# Shaping a nanobody against holo-[acyl-carrier-protein] synthase

The surface that this nanobody covered on bacterial holo-[acyl-carrier-protein] synthase was mostly helical, with hydrophobic side chains bordered by lysines, arginines and a glutamate, and a loop to one side. All structures and binding outcomes here were predicted by computation, and none came from an assay.

Target sequence: MIEGIGIDLVSIRKIKKALCSHGERFYSRVFSEKERNVIEKIKCRNELKAMQKAAGYFAVKEAFLKSIGAGIFSLPLNKIATSNEESGQPLINIDEDTAYVINQKFKKALFSIKVSITHENDFACAIVVIQSLNKK

Starting nanobody: EVQLVESGGGVVQPGGSLRLSCVASRIGGGLFPMAWYRQTPGNQRDWLATILSSGFAGYADSVKGRFTVSRDNAKNTVYLQMNSLRPEDTALYYCRDIIFGYWGQGTLVTVSS

Modelled complex:
């Protein structure tokens, strides 16, 4: 059963400006260590692609917060992390505190989080779907 | 360095309405998730509402249905519309930048007859 869905659209230029203006303050407070490692690896070869990746990660975080609804917006953004499966498909990693919030919100013990990310022009877009694993 | 300035506080009768504003400057890259808090003397600051960059908002149960947060990204401004005010809503109201943790100076709201 789909318990929640969120979509978010993020300006790549806004993310680039935030990184340029605030540096480590923005970087470490928004992105997980794993996400930062990916961004840095890409940045060595292509700064535009690195900014697209960063904007995509940010879009996932806001889409996730939308998908779980009001009352939980105090969650640290760097604890809502995007990674990839071997297939290249993106997935969200969350900590136990965030998982607890989802369980309390939806009254479900088991859930899956699906994510898709795309880019066009100056925008990154992410959709997040919260799905219960129970038939009911 | 981010600077936040709240305004719109004042004295209002019970049942009245008030609209607070929070203007952000020096934010580089535009406005990000923002929150409203309030504080009564001798107490910690209480979270009231958070608004995402997109305008999607969440509220504490104590104010849900009475308070509405909104934003104007072009003006780097966040608003708190407070309706059906009660004497217990009397407090110093703060906006906060969620990412950087900066606070404004606060604006005082007094609800009294």
């Amino acid at each position: 059963m789909i318990e929640g869905i969120g979509i978010d659209l993020v300006s790549i230029r806004k993310i680039k400006k935030a990184l340029c203006s605030h540096g480590e303050r923005f970087y470490s407070r928004v992105f997980s260590e794993k996400e930062r490692n990916v961004i840095e690896k890409i940045k060595c070869r292509n700064e535009l692609k690195a900014m697209q990746k960063a904007a995509g990660y940010f879009a996932v975080k806001e889409a996730f917060l939308k998908s779980i609804g009001a009352g939980i917006f105090s969650l640290p953004l760097n604890k809502i992390a995007t990674s990839n499966e071997e297939s290249g498909q993106p997935l969200i990693n969350i900590d136990e505190d965030t998982a607890y919030v989802i369980n309390q919100k939806f009254k479900k013990a088991l859930f899956s989080i699906k994510v898709s990310i795309t880019h066009e022009n100056d925008f990154a877009c992410a959709i997040v779907v919260i799905q219960s694993l129970n038939k009911k | 360095e981010v600077q936040l300035v709240e305004s719109g506080g004042g004295v209002v009768q019970p049942g009245g309405s008030l609209r607070l504003s929070c203007v952000a400057s020096r934010i580089g890259g535009g406005l990000f998730p923002m929150a409203w808090y309030r504080q009564t003397p001798g107490n910690q600051r209480d979270w009231l509402a958070t608004i995402l960059s997109s305008g999607f908002a969440g509220y504490a149960d104590s104010v849900k249905g009475r308070f509405t947060v909104s934003r104007d990204n072009a003006k780097n401004t966040v608003y708190l519309q407070m309706n059906s005010l009660r004497p217990e809503d009397t407090a110093l109201y703060y906006c906060r930048d969620i990412i950087f943790g900066y606070w404004g100076q606060g604006t005082l709201v007094t609800v009294s007859s």

Residues are numbered sequentially along each chain, without an antibody numbering scheme. Each step edited the best binder so far, called the reference, and was compared with it.

## CDR2 and the other loops

The first step was p.Phe56Tyr in CDR2, where the binder's phenylalanine lay against the target's Lys66, Gly69 and Phe73. If this edit was introduced, binding was predicted to stay about the same, so the reference stood. Tyrosine touched the target's Lys66 and Ala70, suggesting that the ring still served and the added hydroxyl brought little.

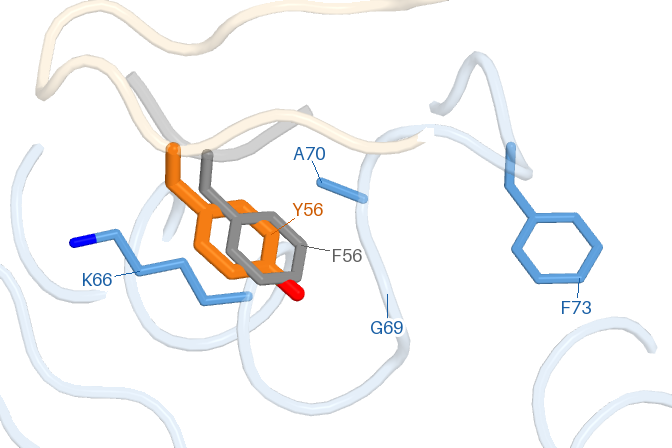
The edit p.Phe56Tyr, with the old side chain gray, the new one orange, and the target's Lys66, Gly69, Ala70 and Phe73 blue. These views use one predicted model apiece and draw its polar contacts as dashes; some don't hold up in repeat predictions, and the text doesn't count them.

The next step combined p.Ser53Thr in CDR2 with p.Arg96His and p.Gly101Asp in CDR3. The binder's Ser53 hydrogen-bonded to the target's Glu62, Arg96 had no lasting contact, and Gly101 grazed the target's Arg29. The modelled complex was likely tighter than with the reference, and all three edits were carried forward. Threonine kept the bonds and also reached the target's Lys14, while His96 and Asp101 added no contacts. The extra methyl or the lower positive charge may have helped, but no edit could be credited alone.

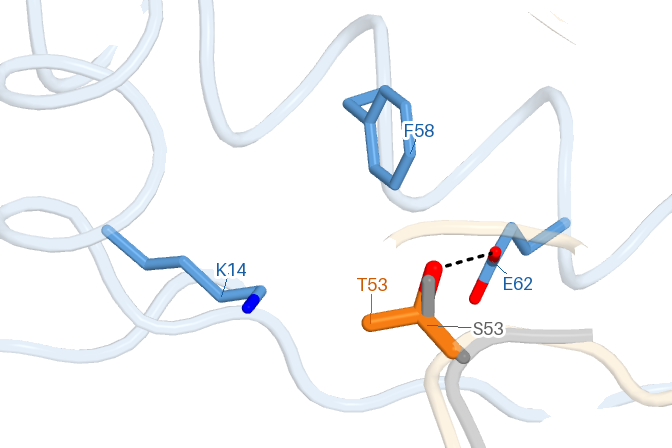
The edit p.Ser53Thr beside the target's Lys14, Phe58 and Glu62.

Then came p.Ser54Asp, p.Phe56Gln and p.Ile99Tyr. The binder's Ser54 and Phe56 both met the target's Lys66, the serine through a hydrogen bond. Ile99, in CDR3, sat against the target's Phe26, Val30 and Leu77 and made a backbone hydrogen bond to its Arg29. With these edits, predicted affinity fell steeply, and they were dropped. The binder could not be placed reliably, so there were no contacts to explain the loss.

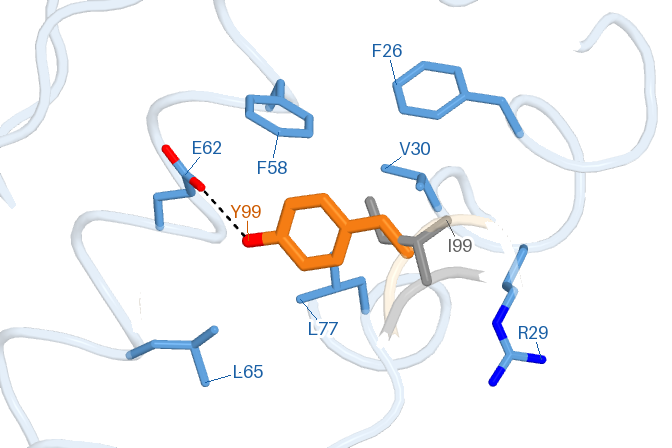
The edit p.Ile99Tyr among the target's Phe26, Arg29, Val30, Phe58, Glu62, Leu65 and Leu77.

## The basic rim

In CDR1, p.Gly30Asp replaced a glycine that only brushed the target's Lys14. The model said this left the interface intact, with similar binding, and the reference stayed. Aspartate rested against that lysine without forming a salt bridge; opposite charges that are merely nearby probably gain little.

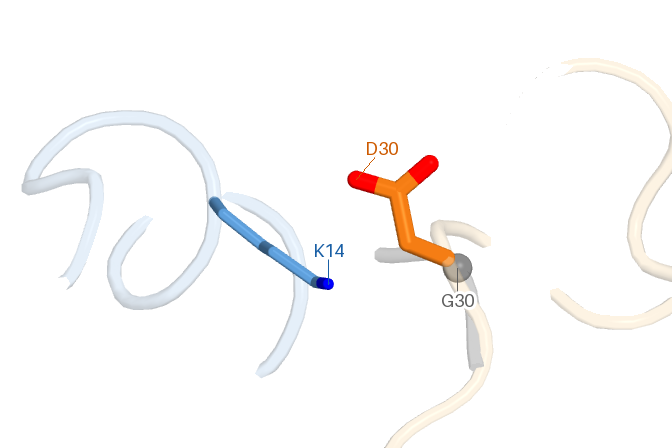
The edit p.Gly30Asp next to the target's Lys14.

The following step joined p.Gly28Ile, p.Gly58Arg and p.Tyr102Thr, one in each loop. The binder's Gly28 backbone bonded to the target's His22, Gly58 skimmed its Ala70, and Tyr102 leaned on and hydrogen-bonded to its Arg25. Introduced together, the edits were a neutral change for predicted binding and were not kept. Ile28 added contact with the target's Ser21, and Arg58 bonded to its Gly69 backbone but approached its like-charged Lys105. Thr102 nearly lost the target's Arg25, which paired with the binder's Glu1 instead. Gains and losses may have cancelled.

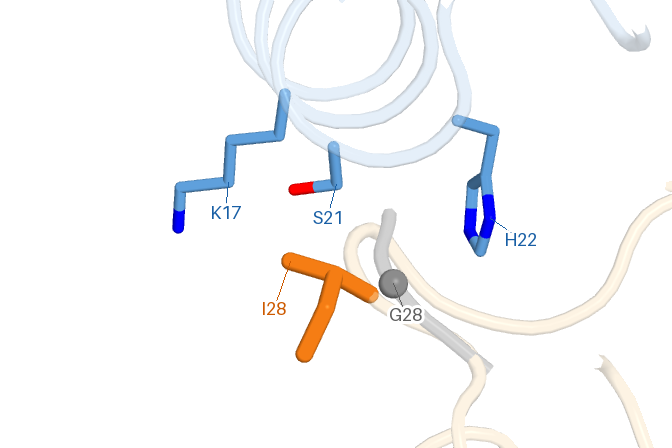
The edit p.Gly28Ile near the target's Lys17, Ser21 and His22.

Next, p.Phe100Leu changed a CDR3 residue lying against the target's His22, Arg25 and Phe26. Judged against the reference, it conferred improved predicted binding and was carried forward. Leucine kept those partners and added a backbone hydrogen bond to the target's Arg25. The binder's Asp101 gained one too, plus a salt bridge to the target's Arg29, though Ile99 lost its backbone bond there. The smaller side chain probably let the loop settle against these arginines.

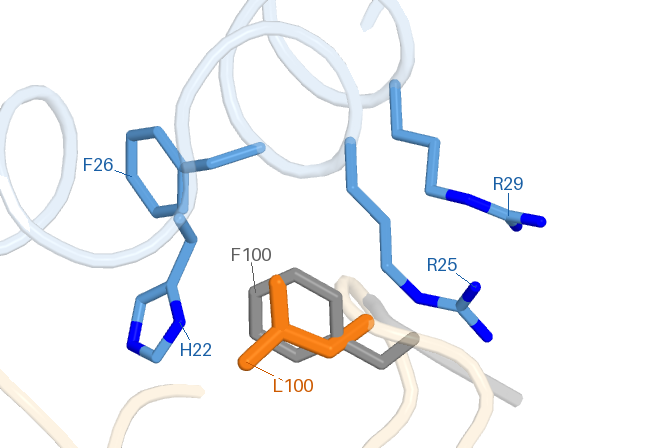
The edit p.Phe100Leu with the target's His22, Arg25, Phe26 and Arg29.

## The aromatic contacts and the CDR1 glycines

The edit p.Phe32Ile altered the CDR1 residue that nestled among the target's Lys14, Ile15, Ala18, Phe26 and Phe58. If isoleucine was introduced, binding was predicted to weaken greatly, so it was discarded. It only grazed the target's His22, and the binder's Gly29 and Leu31 lost their backbone bonds to the target's Lys14. A shorter, branched side chain apparently could not fill the space the ring had occupied.

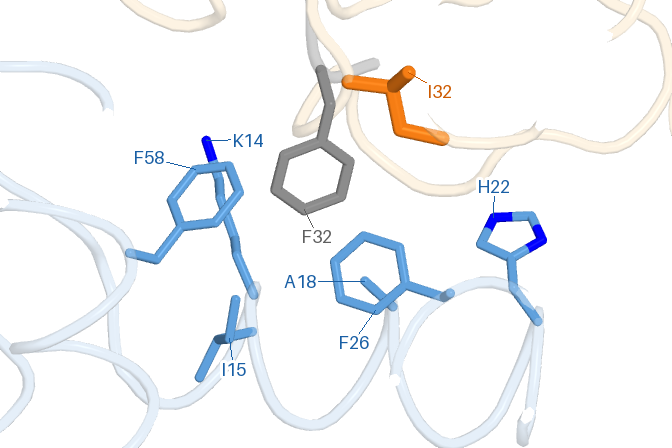
The edit p.Phe32Ile amid the target's Lys14, Ile15, Ala18, His22, Phe26 and Phe58.

A further step tested p.Phe56Gln alone, where the binder's ring now covered the target's Lys66 and Gly69. The modelled complex was likely far looser than with the reference, which stayed. Glutamine touched only the lysine, and the binder's Thr53 lost its backbone bond to the target's Glu62. Since tyrosine had been tolerated, a flat aromatic face seemed to be what this position needed.

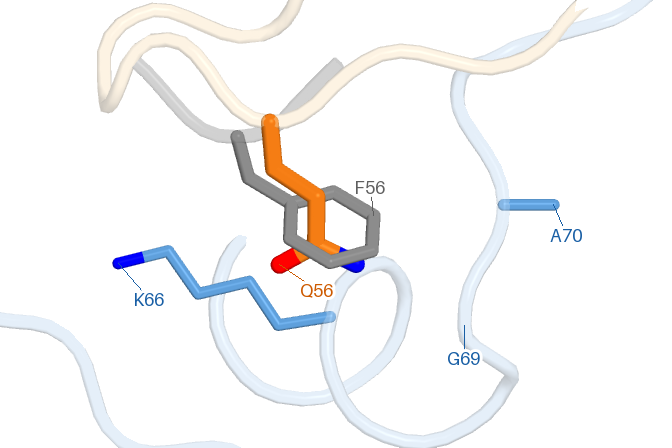
The edit p.Phe56Gln beside the target's Lys66, Gly69 and Ala70.

Then p.Gly29Lys, p.Gly30Asp and p.Phe56Leu came together. The binder's Gly29 backbone bonded to the target's Lys14, Gly30 brushed that lysine, and Phe56 covered the target's Lys66 and Gly69. With these edits, predicted affinity fell sharply, and none was kept. Asp30 formed a salt bridge with the target's Lys14, but Lys29 scarcely reached its Lys17, CDR1 lost backbone bonds, and Leu56 held only its Lys66. Because p.Gly30Asp alone had been neutral, suspicion fell on the other two edits, without separating them.

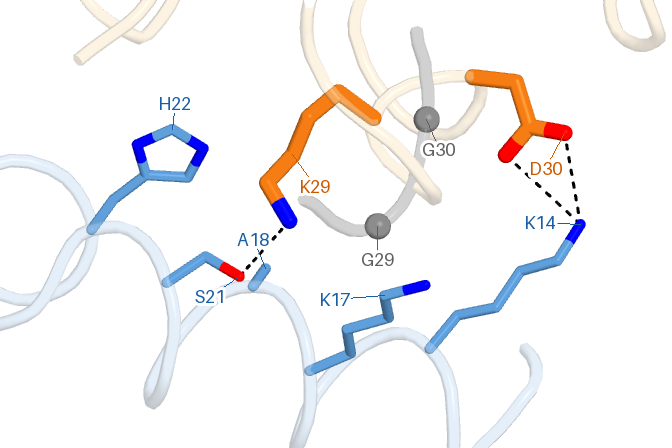
The edits p.Gly29Lys and p.Gly30Asp, with the old binder laid onto the new pose, near the target's Lys14, Lys17, Ala18, Ser21 and His22.

## The hydrophobic patch and the CDR1 backbone

In CDR3, p.Ile99Pro replaced a side chain seated against the target's Phe26, Val30, Phe58 and Leu77. The model said this severely weakened the interface, and the reference stood. Of those partners, proline retained only Phe26, although it added a backbone bond to the target's Arg29. Its compact ring probably could not reach across the patch.

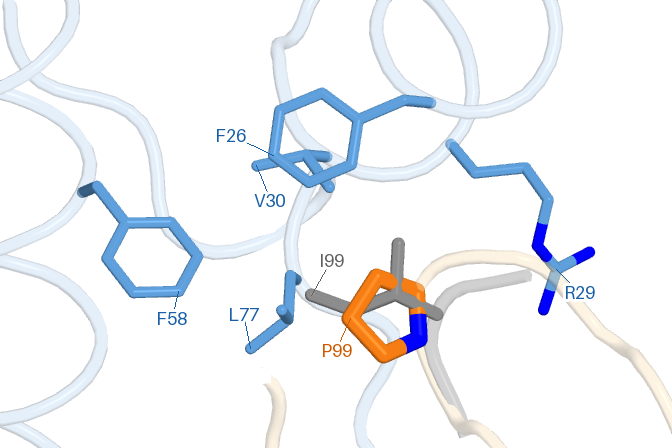
The edit p.Ile99Pro with the target's Phe26, Arg29, Val30, Phe58 and Leu77.

The edit p.Leu31Asp changed a CDR1 residue that held the target's Lys14 through its backbone. Introduced into this binder, it was a setback for predicted binding and was dropped. Aspartate touched the lysine without that bond, while the binder's Gly28 and Gly29 lost their bonds to the target's His22 and Lys14, respectively. The loop's shape may have been disturbed.

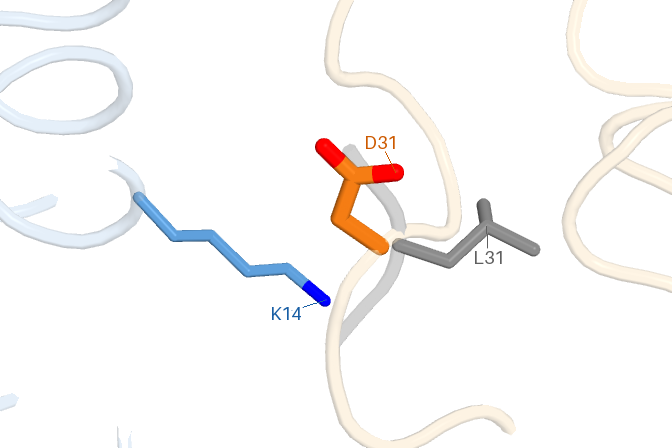
The edit p.Leu31Asp next to the target's Lys14.

At the same position, p.Leu31Gln put an uncharged polar side chain on the backbone bonded to the target's Lys14. Judged against the reference, it conferred diminished predicted binding and was set aside. Its own bond survived, and the binder's Ile27 gained one to the target's His22, but Gly28 and Gly29 again lost theirs. Both polar replacements hinted that leucine supported the loop's conformation.

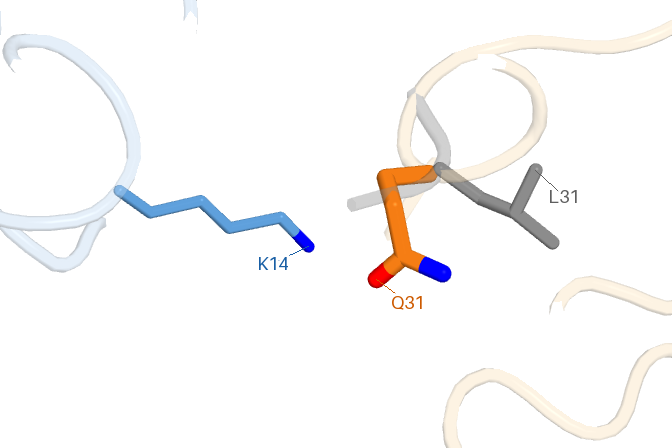
The edit p.Leu31Gln next to the target's Lys14.

Next came p.Ile99Tyr alone, at the isoleucine touching the target's Phe26, Val30, Phe58 and Leu77. If tyrosine was introduced, binding was predicted to weaken greatly, so the reference remained. Tyrosine kept those partners and added hydrogen bonds to the target's Arg29 and Glu62. However, CDR1 lost its backbone bonds to the target's Lys14, and the binder's Phe32 left the target's Ile15. The bulkier ring may have crowded CDR1 out of position, outweighing the local gains.

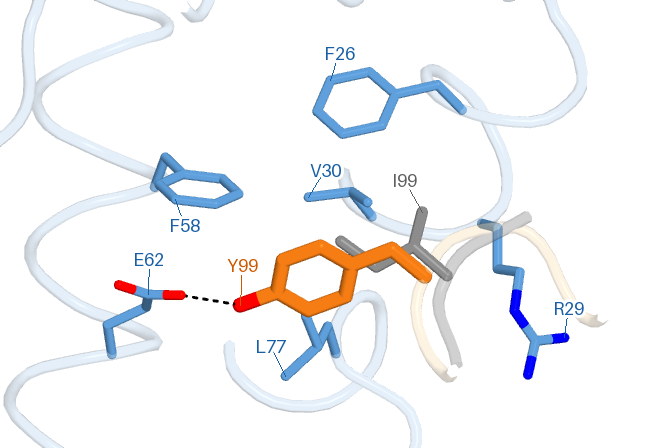
The edit p.Ile99Tyr among the target's Phe26, Arg29, Val30, Phe58, Glu62 and Leu77.

In CDR1, p.Pro33Ile replaced a proline that lightly touched the target's Phe58 and Glu62. The modelled complex was likely tighter than with the reference, and the edit was carried forward. Isoleucine reached the target's Leu77, plausibly extending the hydrophobic contact beside the binder's Ile99.

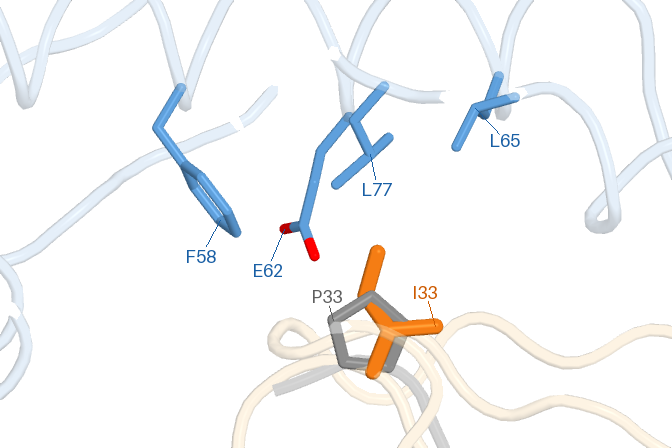
The edit p.Pro33Ile with the target's Phe58, Glu62, Leu65 and Leu77.

## Where CDR1 and CDR3 met the helices

Another step combined p.Gly29Phe, p.Gly58Ser and p.Leu100Phe. The binder's Gly29 bonded to the target's Lys14, Gly58 skimmed its Ala70 and Phe73, and Leu100 lay against its His22, Arg25 and Phe26. With these edits, predicted affinity fell, and they were dropped. Phe29 spread over the target's Lys17, Ala18, Ser21 and His22, Ser58 made little contact, and Phe100 kept leucine's partners. Yet the binder's Asp101 lost its salt bridge and backbone bond, consistent with the earlier preference for leucine, though the cause was not isolated.

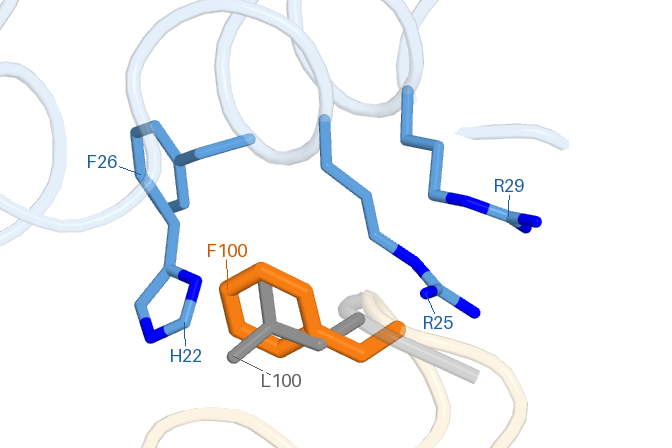
The edit p.Leu100Phe with the target's His22, Arg25, Phe26 and Arg29.

Then p.Gly58Ser and p.Leu100Phe, replacing the same contacts, were joined by p.Gly30Asp at the glycine brushing the target's Lys14. The model said the combination weakened the interface, so the reference stood. Asp30 formed a salt bridge with the target's Lys17, and Ser58 bonded to its backbone at Ala70 and Gly71. However, the binder's Phe100 and Asp101 lacked backbone bonds to the target's Arg25, and its Arg71 neared the target's like-charged Lys14. The restored phenylalanine was again a plausible but unproven cause.

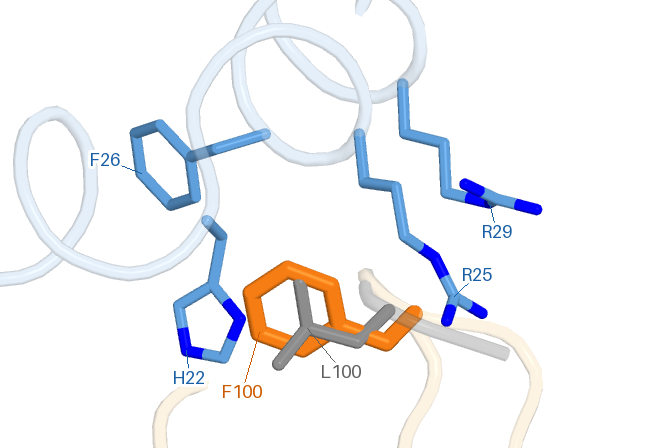
The edit p.Leu100Phe, from the combination containing p.Gly30Asp, with the target's His22, Arg25, Phe26 and Arg29.

The edit p.Phe32Val shortened the binder side chain that met the target's Lys14, Ile15, Ala18, Phe26 and Phe58. Introduced into this binder, it was a setback for predicted binding and was not kept. Valine held no lasting contact, CDR1 lost its backbone bonds to the target's Lys14, and the binder's Ile33 left the target's Leu77. As with isoleucine, the ring's reach seemed to be missed.

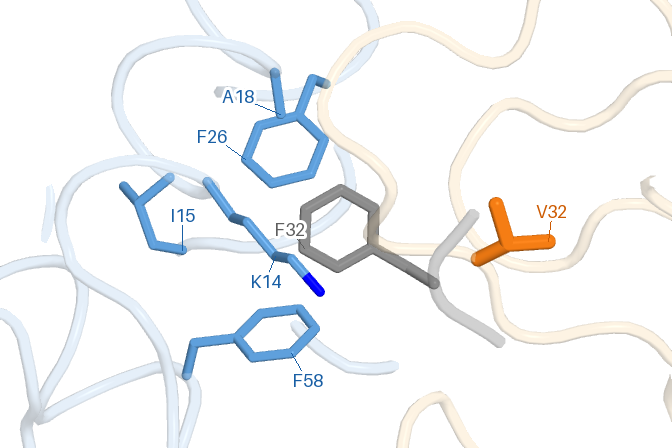
The edit p.Phe32Val amid the target's Lys14, Ile15, Ala18, Phe26 and Phe58.

## The whole interface

The best design carried p.Pro33Ile, p.Ser53Thr, p.Arg96His, p.Phe100Leu and p.Gly101Asp. It was predicted to bind far better than the starting nanobody, with a confidently modelled interface.

Final nanobody: EVQLVESGGGVVQPGGSLRLSCVASRIGGGLFIMAWYRQTPGNQRDWLATILTSGFAGYADSVKGRFTVSRDNAKNTVYLQMNSLRPEDTALYYCHDIILDYWGQGTLVTVSS

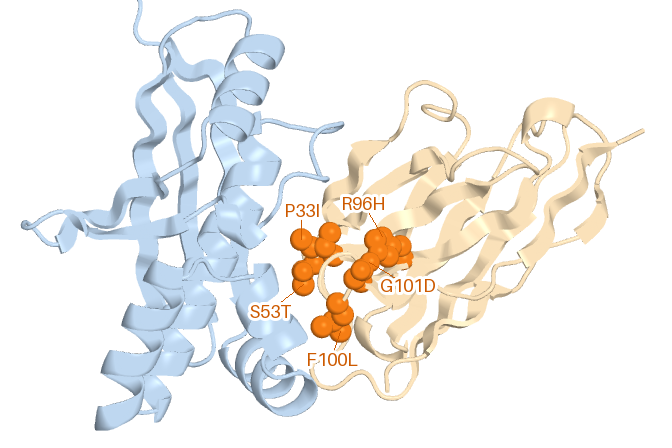
The whole final complex, with the target pale blue, the binder pale orange, and side chains that differ from the start as orange spheres.

Against this target, the predictions favored hydrophobic side chains of well-matched size: phenylalanine at binder position 32 reaching the target's Ile15, Phe26 and Phe58, isoleucines at 33 and 99 meeting its Leu77, leucine at 100, and an aromatic ring at 56 over its Lys66. Around these, the favored design used Thr53 and Ser54 to hydrogen-bond with the target's Glu62 and Lys66, Asp101 to pair with its Arg29, and a glycine-rich CDR1 to bond with its Lys14 and His22.

The predictions disfavored small branched residues at binder position 32, polar ones at 31, glutamine at 56, and proline or tyrosine at 99. New hydrogen bonds and salt bridges did not rescue predicted binding when the loops lost their existing hold on the target.